The target is a bacterial GIY-YIG domain-containing protein.

Target sequence: MDQTYHVYILASRRNGTLYTGVTGDLAARCSQHRNGQGSQFTERYGVHRLVHAETFADVSEAIAREKAIKKWHRAWKLELIERDNPQWLDLYDRLNV

Starting antibody Fv, with VH and VL each numbered sequentially: VH: EVQLVQSGAEVKKPGSSVKVSCKASGGSFSTDSISWVRQAPGQGLEWMGVILPFLGIPDYAQKFQGRVTITADESTSTAYMELSSLRSEDTAVYYCARGNAPGAPTVFLYWGQGTLVTVSS VL: NFMLTQPHSVSESPGKTVTISCTRSSGSIGDDDVQWYQQRPGSAPTTVIYRNSKRPSGVPDRFSGSIDSSSNSASLTISGLKTEDEADYYCQSYDDDTYAQVFGGGTKLTVL

The two are predicted to dock like this:
Amino acid sequence: MDQTYHVYILASRRNGTLYTGVTGDLAARCSQHRNGQGSQFTERYGVHRLVHAETFADVSEAIAREKAIKKWHRAWKLELIERDNPQWLDLYDRLNV
Amino acid sequence: EVQLVQSGAEVKKPGSSVKVSCKASGGSFSTDSISWVRQAPGQGLEWMGVILPFLGIPDYAQKFQGRVTITADESTSTAYMELSSLRSEDTAVYYCARGNAPGAPTVFLYWGQGTLVTVSS
Amino acid sequence: NFMLTQPHSVSESPGKTVTISCTRSSGSIGDDDVQWYQQRPGSAPTTVIYRNSKRPSGVPDRFSGSIDSSSNSASLTISGLKTEDEADYYCQSYDDDTYAQVFGGGTKLTVL
């Protein structure tokens, strides 16, 4: 139980462009996106605000969850974000980086 | 152990509605997807729609838009499919099915036993 | 929008290997995962393959799934064929553009 995994959603802004990912180190991965070292998509569209995160003990479950969310209607993704983050606050500052 | 148990067979008249239930046990109902698939006698499988119970937002196949309503009740771990304005062509076995991962609408990993709905005049 | 085409029927003797094809009409077979369902007469479907090649718990390893980009198809392969494998088999995939599920027409497997 030493390693945890995260499924996360980044946004360019409130109700903006979304990016879904999975990682074993959420703080490091979000930092990479913010510095243009994450993906071509997030760099190109300025998608680096952390608006949602979910924690998993099992990497296979995290990967399956990430793949599922990538297939969702946008409306489902918006509802998921707004359930616990209705103001679309950037959660990155809470990762103790 | 994931199990899906559906309500019993129904006989309906044309123009009426039917509501089929699907009670889930095992796994986590609120994080799963529940799809509905029907099969007319001697025919193949036909997708009707899906709901993510924790979000409460369904998605419907275009063929059934306006006639189908899919809902979920997290407190009882039960999904429902209601089909209105029934016609004889709606005679089928109706199945619920559950995904392989939280919120995964693309895979039908576990299936209910089926509910026969007969529409006859 | 794409279709999945399966042969109407296949047959093979016990102990042998059978392959059931599932051909995608447009777009790439690799774009969306393929599932396979077994339906015995009078019974609900059961899932034998998901995500192209994964087996649910309890499905024997003689069931295998694969995709082939050159023929734009998926295949279900059943080795060591048993009479209990006699059933209808459906492939299914997801259309990302329409958020719709697409089923193949089904294949009746007869074990002679």

All structures and binding outcomes here are computed predictions rather than measurements.

## Trial 1: VH Pro58Tyr

What does VH Pro58Tyr, in CDR-H2, do to predicted affinity?

It leaves it about unchanged, so the starting design remains the parent, the best design so far on which each swap is made. The proline only grazes target Trp76, and the tyrosine finds no lasting contact. Nearby, VH Phe54 trades target Trp72 for Arg83, while target Trp76 loses its packing with VH Leu55 and its backbone hydrogen bond with VH Ile57. The loop seems to absorb this rearrangement at little net cost.

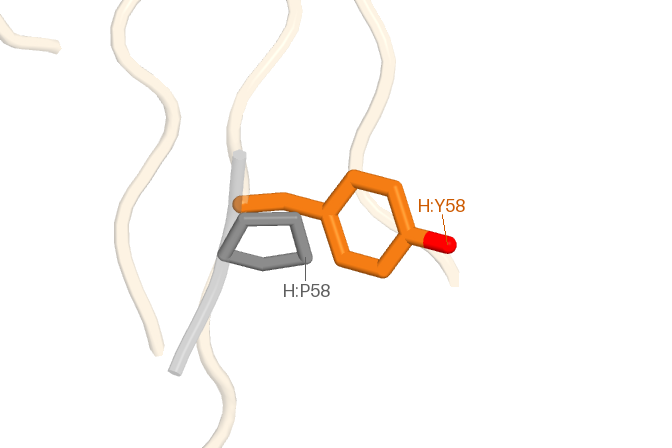
VH Pro58Tyr, with the old side chain gray and the new one orange; target residues, blue in these close-ups, are too distant to appear here. The close-ups each come from a single predicted structure, whose polar contacts are dashed; a bond that most other predictions lack is treated as absent in the text.

## Trial 2: VL Tyr94His

Is VL Tyr94His, in CDR-L3, predicted to bind at least as well as the parent?

Yes, it surpasses the parent in the prediction and is carried forward. The tyrosine rests against target Lys71 and hydrogen-bonds to its backbone. Histidine keeps the packing and gives up the bond, so the contacts alone do not explain the gain. A smaller ring may simply fit more comfortably beside the lysine.

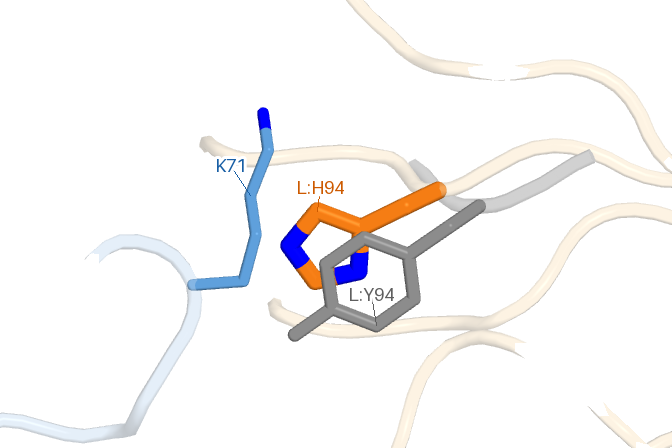
VL Tyr94His beside target Lys71.

## Trial 3: VH Thr106Asp

Would you agree that VH Thr106Asp, in CDR-H3, makes a better predicted binder than the parent?

Yes, predicted binding is far better, and this variant becomes the parent. Threonine lies against target Lys71, whereas aspartate hardly reaches it. Elsewhere, VH Pro105 now meets that lysine, and VL Asp33 gains a salt bridge to target Lys67. A negative charge plausibly suits this lysine-bearing helix, although the new aspartate forms no salt bridge of its own in this structure.

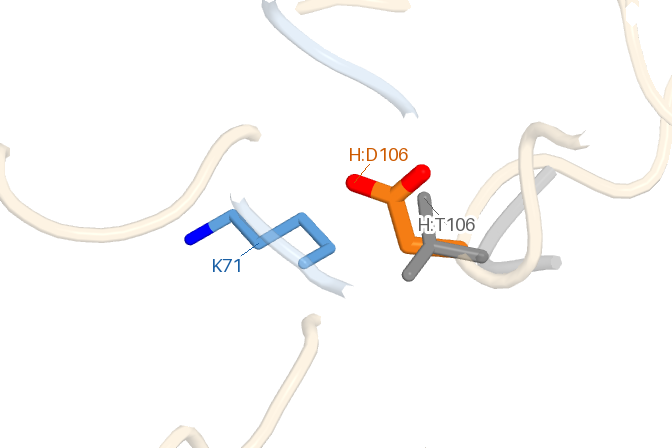
VH Thr106Asp with target Lys71.

## Trial 4: VH Ser33Ala

How does modelled affinity respond to VH Ser33Ala, in CDR-H1?

It stays about the same, and the parent keeps its serine. Neither residue holds a steady contact with the target, which suggests that the hydroxyl removed by this swap contributes little to the interface.

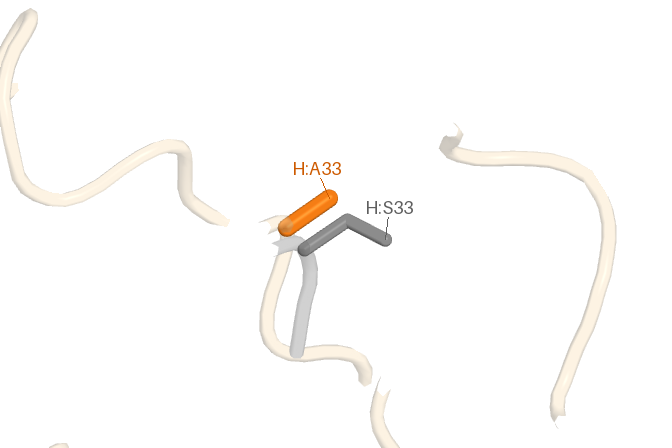
VH Ser33Ala, with no target residue near enough to draw.

## Trial 5: VH Gly103Ile

You need a binder at least as good as the parent. Is VH Gly103Ile, in CDR-H3, expected to clear that bar?

No, it is predicted to fall far short and is dropped. Glycine makes a backbone hydrogen bond with target Trp72, while the isoleucine variant cannot be placed reliably on the target, leaving its contacts unknown. Glycine allows close approach and unusual backbone angles, and a bulky, branched side chain could interfere with either.

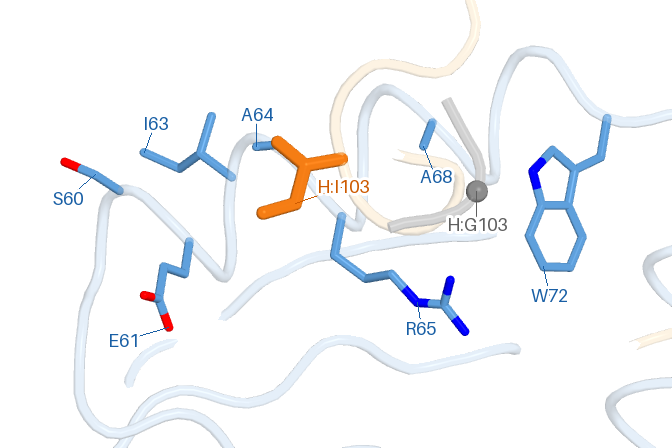
VH Gly103Ile laid onto the parent's pose, among target residues including Ala64, Arg65, Ala68 and Trp72.

## Trial 6: VH Gly103Glu

Suppose someone claims that VH Gly103Glu improves on the parent. Does the prediction agree?

It disagrees: computed binding is far worse, and glycine stays. Again there is no trustworthy pose, so the fate of the bond to target Trp72 is unclear. Since a flexible, charged residue and a branched, hydrophobic one both fare badly, the likely constraint is space or backbone shape.

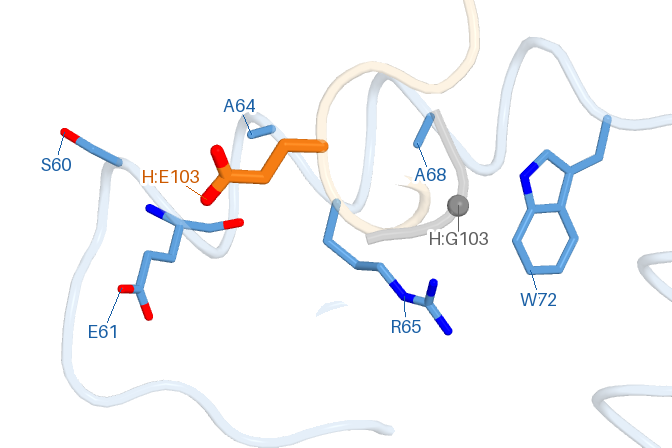
VH Gly103Glu laid onto the parent's pose, near target Glu61, Ala64, Arg65, Ala68 and Trp72.

## Trial 7: VH Asp32Tyr

What happens to predicted affinity with VH Asp32Tyr, in CDR-H1?

It rises, and the swap joins the parent. Neither residue steadily touches the target, so the effect appears indirect, perhaps through the positioning of neighbouring loops. VH Asp106 now packs against target Lys71 and forms a salt bridge with it, and VH Ile57 reaches target Ala75. In exchange, VH Asp59 loses a hydrogen bond to target His73 and its contact with Trp76, and VH Ala101 leaves target Ala64.

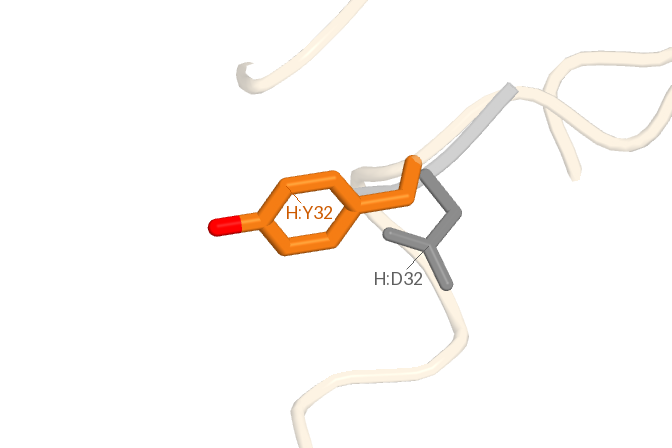
VH Asp32Tyr, with no target residue within drawing distance.

## Trial 8: VH Ile57Phe

Does VH Ile57Phe, in CDR-H2, at least match the parent's predicted binding?

No, it falls short, so isoleucine is retained. Both residues lie against target Trp76 and Glu79 and make a backbone hydrogen bond with Trp76, but only isoleucine also touches target Ala75. Its branched shape probably follows this helix surface better than a flat ring does.

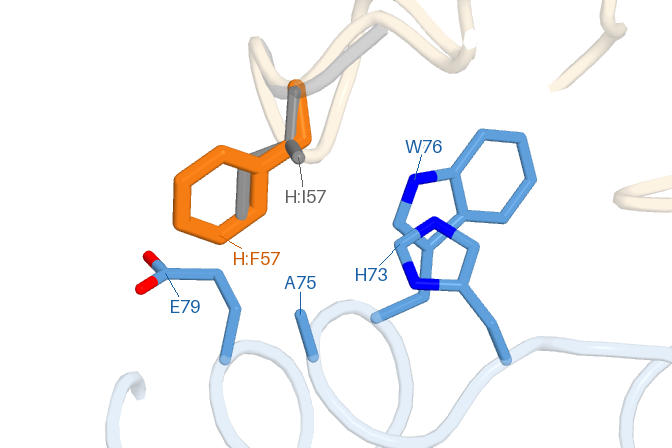
VH Ile57Phe with target His73, Ala75, Trp76 and Glu79.

## Trial 9: VL His94Arg

Is it fair to call VL His94Arg a better predicted binder than the parent?

No, it is predicted to bind worse, and histidine stays. Arginine keeps the packing against target Lys71 and adds a hydrogen bond to its backbone, like the one tyrosine makes. However, VL Tyr99 loses touch with that lysine, and VH Ile57 with target Ala75. A long, positive side chain may be awkward beside a lysine, and the extra bond does not appear to compensate.

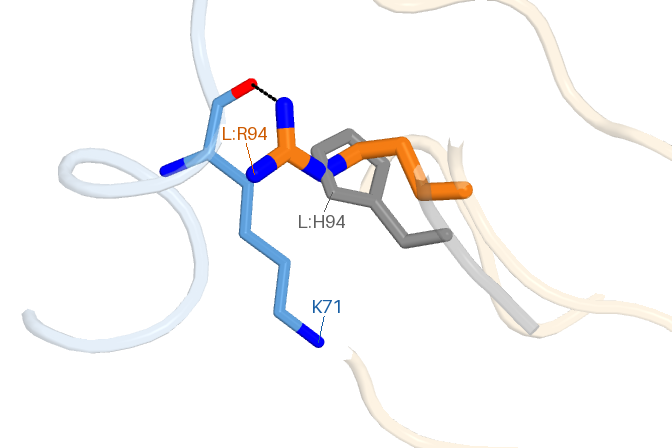
VL His94Arg next to target Lys71.

## Trial 10: VH Val50Leu

What does VH Val50Leu, in CDR-H2, do to computed affinity?

It lowers it, and the swap is set aside. Leucine meets target Trp76 as valine does, but VH Ile57 slips off target Ala75, and VL Asp33 loses the salt bridge it makes with target Lys71 in the parent. The longer side chain may nudge the tryptophan and shift how the two proteins sit together.

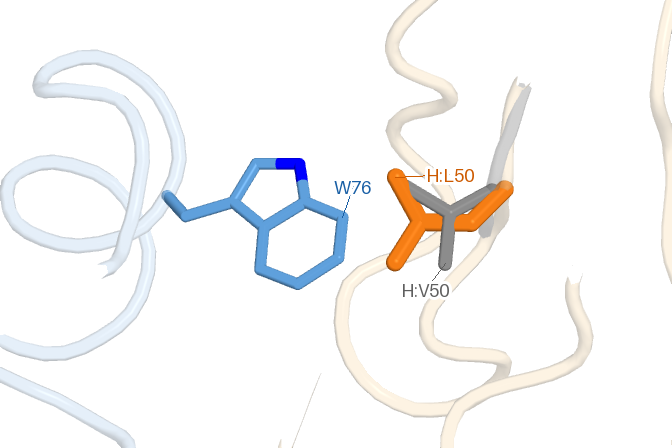
VH Val50Leu beside target Trp76.

## Trial 11: VH Pro102Phe

If the parent sets the bar, is VH Pro102Phe, in CDR-H3, predicted to reach it?

No, its predicted binding is weaker, so proline remains. Phenylalanine preserves the backbone hydrogen bond with target Arg65 and adds packing against target Glu61, Ala64 and Arg65. VH Pro105 also gains target Trp76 and VL Arg51 gains target Lys67, while VL Tyr99 loses target Lys71. This broader contact does not account for the decline. Proline's rigidity may help shape the loop next to VH Gly103.

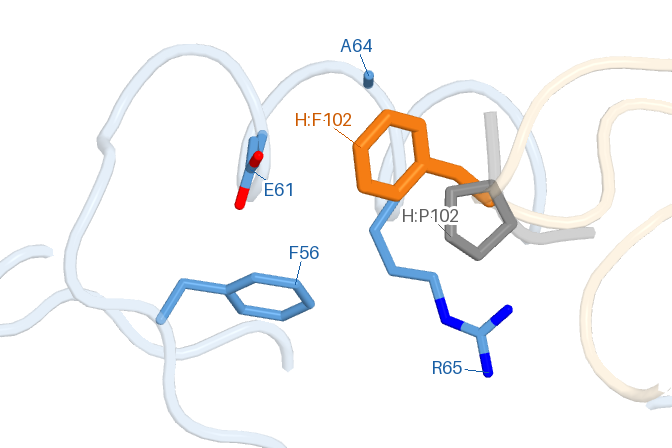
VH Pro102Phe with target Phe56, Glu61, Ala64 and Arg65.

## Trial 12: VL Tyr99Asn

Would you accept the claim that VL Tyr99Asn, in CDR-L3, strengthens modelled binding?

No, the two designs come out about equal, and the parent is unchanged. Tyrosine spans target Lys71, Trp72 and His73, whereas the smaller asparagine touches only His73. The salt bridge from VL Asp33 to target Lys71 also disappears. The ring's wider reach therefore seems dispensable.

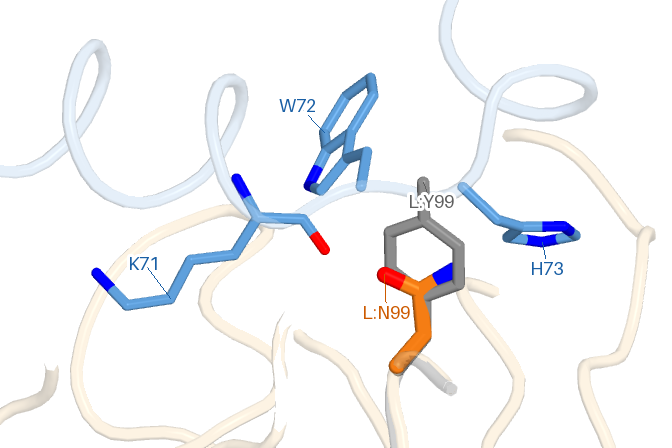
VL Tyr99Asn alongside target Lys71, Trp72 and His73.

## Trial 13: VH Pro105Leu

How does VH Pro105Leu, in CDR-H3, affect expected affinity?

It reduces it, and the proline is kept. Proline sits against target Lys71, while leucine contacts target Trp72 and Trp76. The lysine exchanges its salt bridges with VH Asp106 and VL Asp33 for bridges with VL Asp32 and Asp96. VH Asp59 gains a hydrogen bond to target His73, and VH Ile57 loses target Ala75. One reading is that proline holds VH Asp106 toward the lysine, in an arrangement the substitute bridges cannot equal.

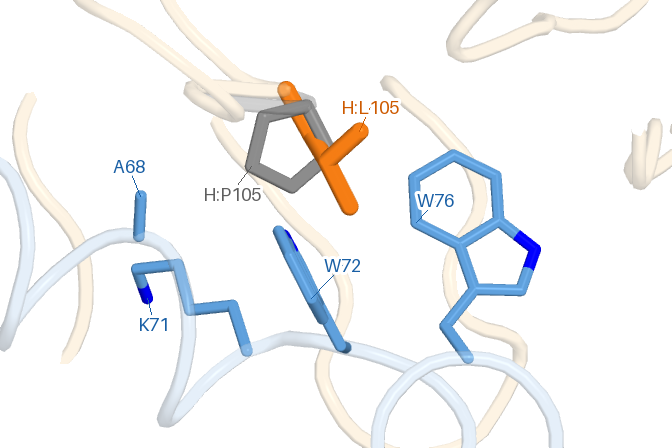
VH Pro105Leu with target Ala68, Lys71, Trp72 and Trp76.

## Trial 14: VH Asp59Tyr

Can VH Asp59Tyr, in CDR-H2, be expected to bind at least as well as the parent?

Yes, it roughly matches the parent in the prediction, though it is not carried forward. Both side chains lean on target His73, and the variant loses the bridge between VL Asp33 and target Lys71. A position that accepts either a small acid or a large aromatic ring probably places few demands on its side chain.

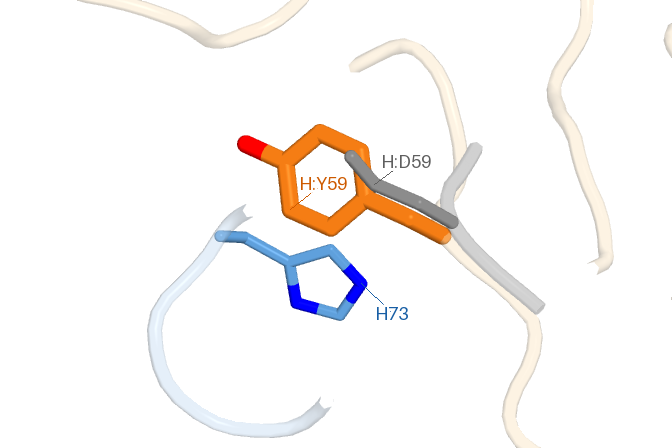
VH Asp59Tyr next to target His73.

## Trial 15: VL His94Trp

Does the prediction support a claim that VL His94Trp outdoes the parent?

No, modelled binding is worse, and histidine is retained. Tryptophan still rests against target Lys71, while VL Asp33 loses its bridge to that residue. The same loss carries no clear penalty in trials 12 and 14, so it is a weak explanation. Size fits better, since tyrosine, arginine and tryptophan are all larger than histidine and all fare worse here.

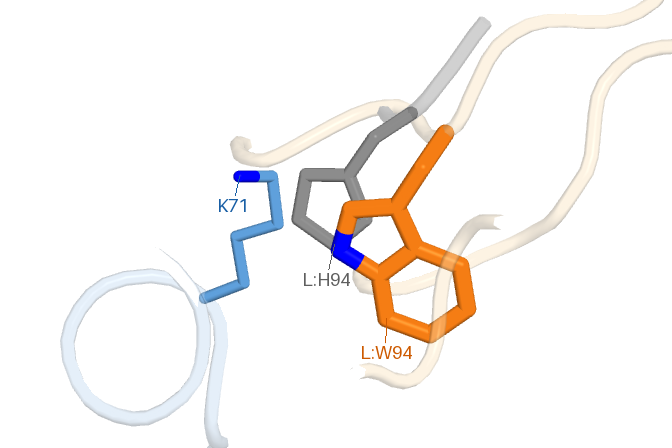
VL His94Trp with target Lys71.

## Trial 16: VL Asp33Ser

What is the effect of VL Asp33Ser, in CDR-L1, on predicted affinity?

There is little change, and the parent stands. Serine gives up the salt bridge to target Lys71 and makes no stable contact of its own. Meanwhile, VL Asp32 pairs with target Lys67, and VL His94 hydrogen-bonds to the backbone of target Lys71. These contacts may compensate, or the original bridge may be worth little.

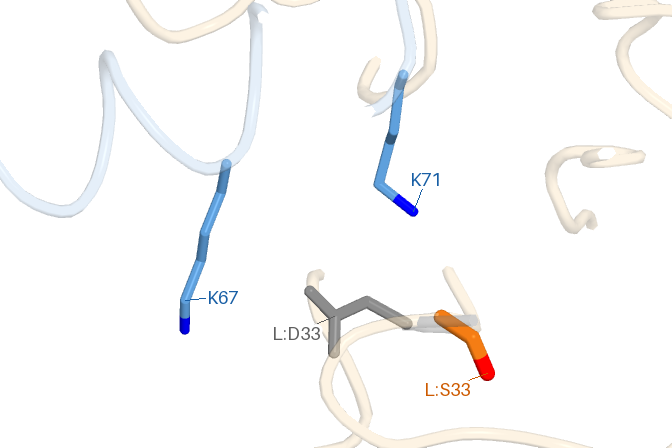
VL Asp33Ser near target Lys67 and Lys71.

## What the predictions favor

The best design carries VL Tyr94His and VH Asp32Tyr/Thr106Asp. It is predicted to bind far better than the starting design, with a confidently modelled interface.

Its sequence is: VH: EVQLVQSGAEVKKPGSSVKVSCKASGGSFSTYSISWVRQAPGQGLEWMGVILPFLGIPDYAQKFQGRVTITADESTSTAYMELSSLRSEDTAVYYCARGNAPGAPDVFLYWGQGTLVTVSS VL: NFMLTQPHSVSESPGKTVTISCTRSSGSIGDDDVQWYQQRPGSAPTTVIYRNSKRPSGVPDRFSGSIDSSSNSASLTISGLKTEDEADYYCQSHDDDTYAQVFGGGTKLTVL

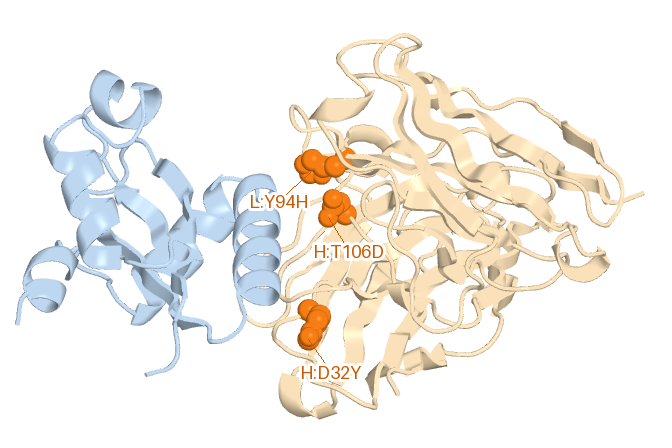
The whole final complex, with the target pale blue, the binder pale orange and the side chains that differ from the start as orange spheres.

The predictions favor a closely fitted hydrophobic surface over target Trp72 and Trp76 and the adjoining helix, supplied by VH Val50, Leu52, Phe54, Leu55 and Ile57. Valine is preferred to leucine at VH 50, and isoleucine to phenylalanine at VH 57. Contact between VH Ile57 and target Ala75 tends to accompany stronger predicted binding, though it may only be a sign of good seating.

Around target Lys71, they favor aspartate at VH 106 and a compact histidine at VL 94, with tyrosine at VH 32 apparently helping from outside the interface. CDR-H3 does best with VH Pro102, Gly103 and Pro105 intact, probably because they set its shape. VH 33, 58 and 59 and VL 33 and 99 tolerate the swaps tried.

The changes to avoid are extra bulk at VH 50, VH 57 or VL 94, replacement of either CDR-H3 proline even when it adds contacts, and above all a sizeable side chain in place of VH Gly103.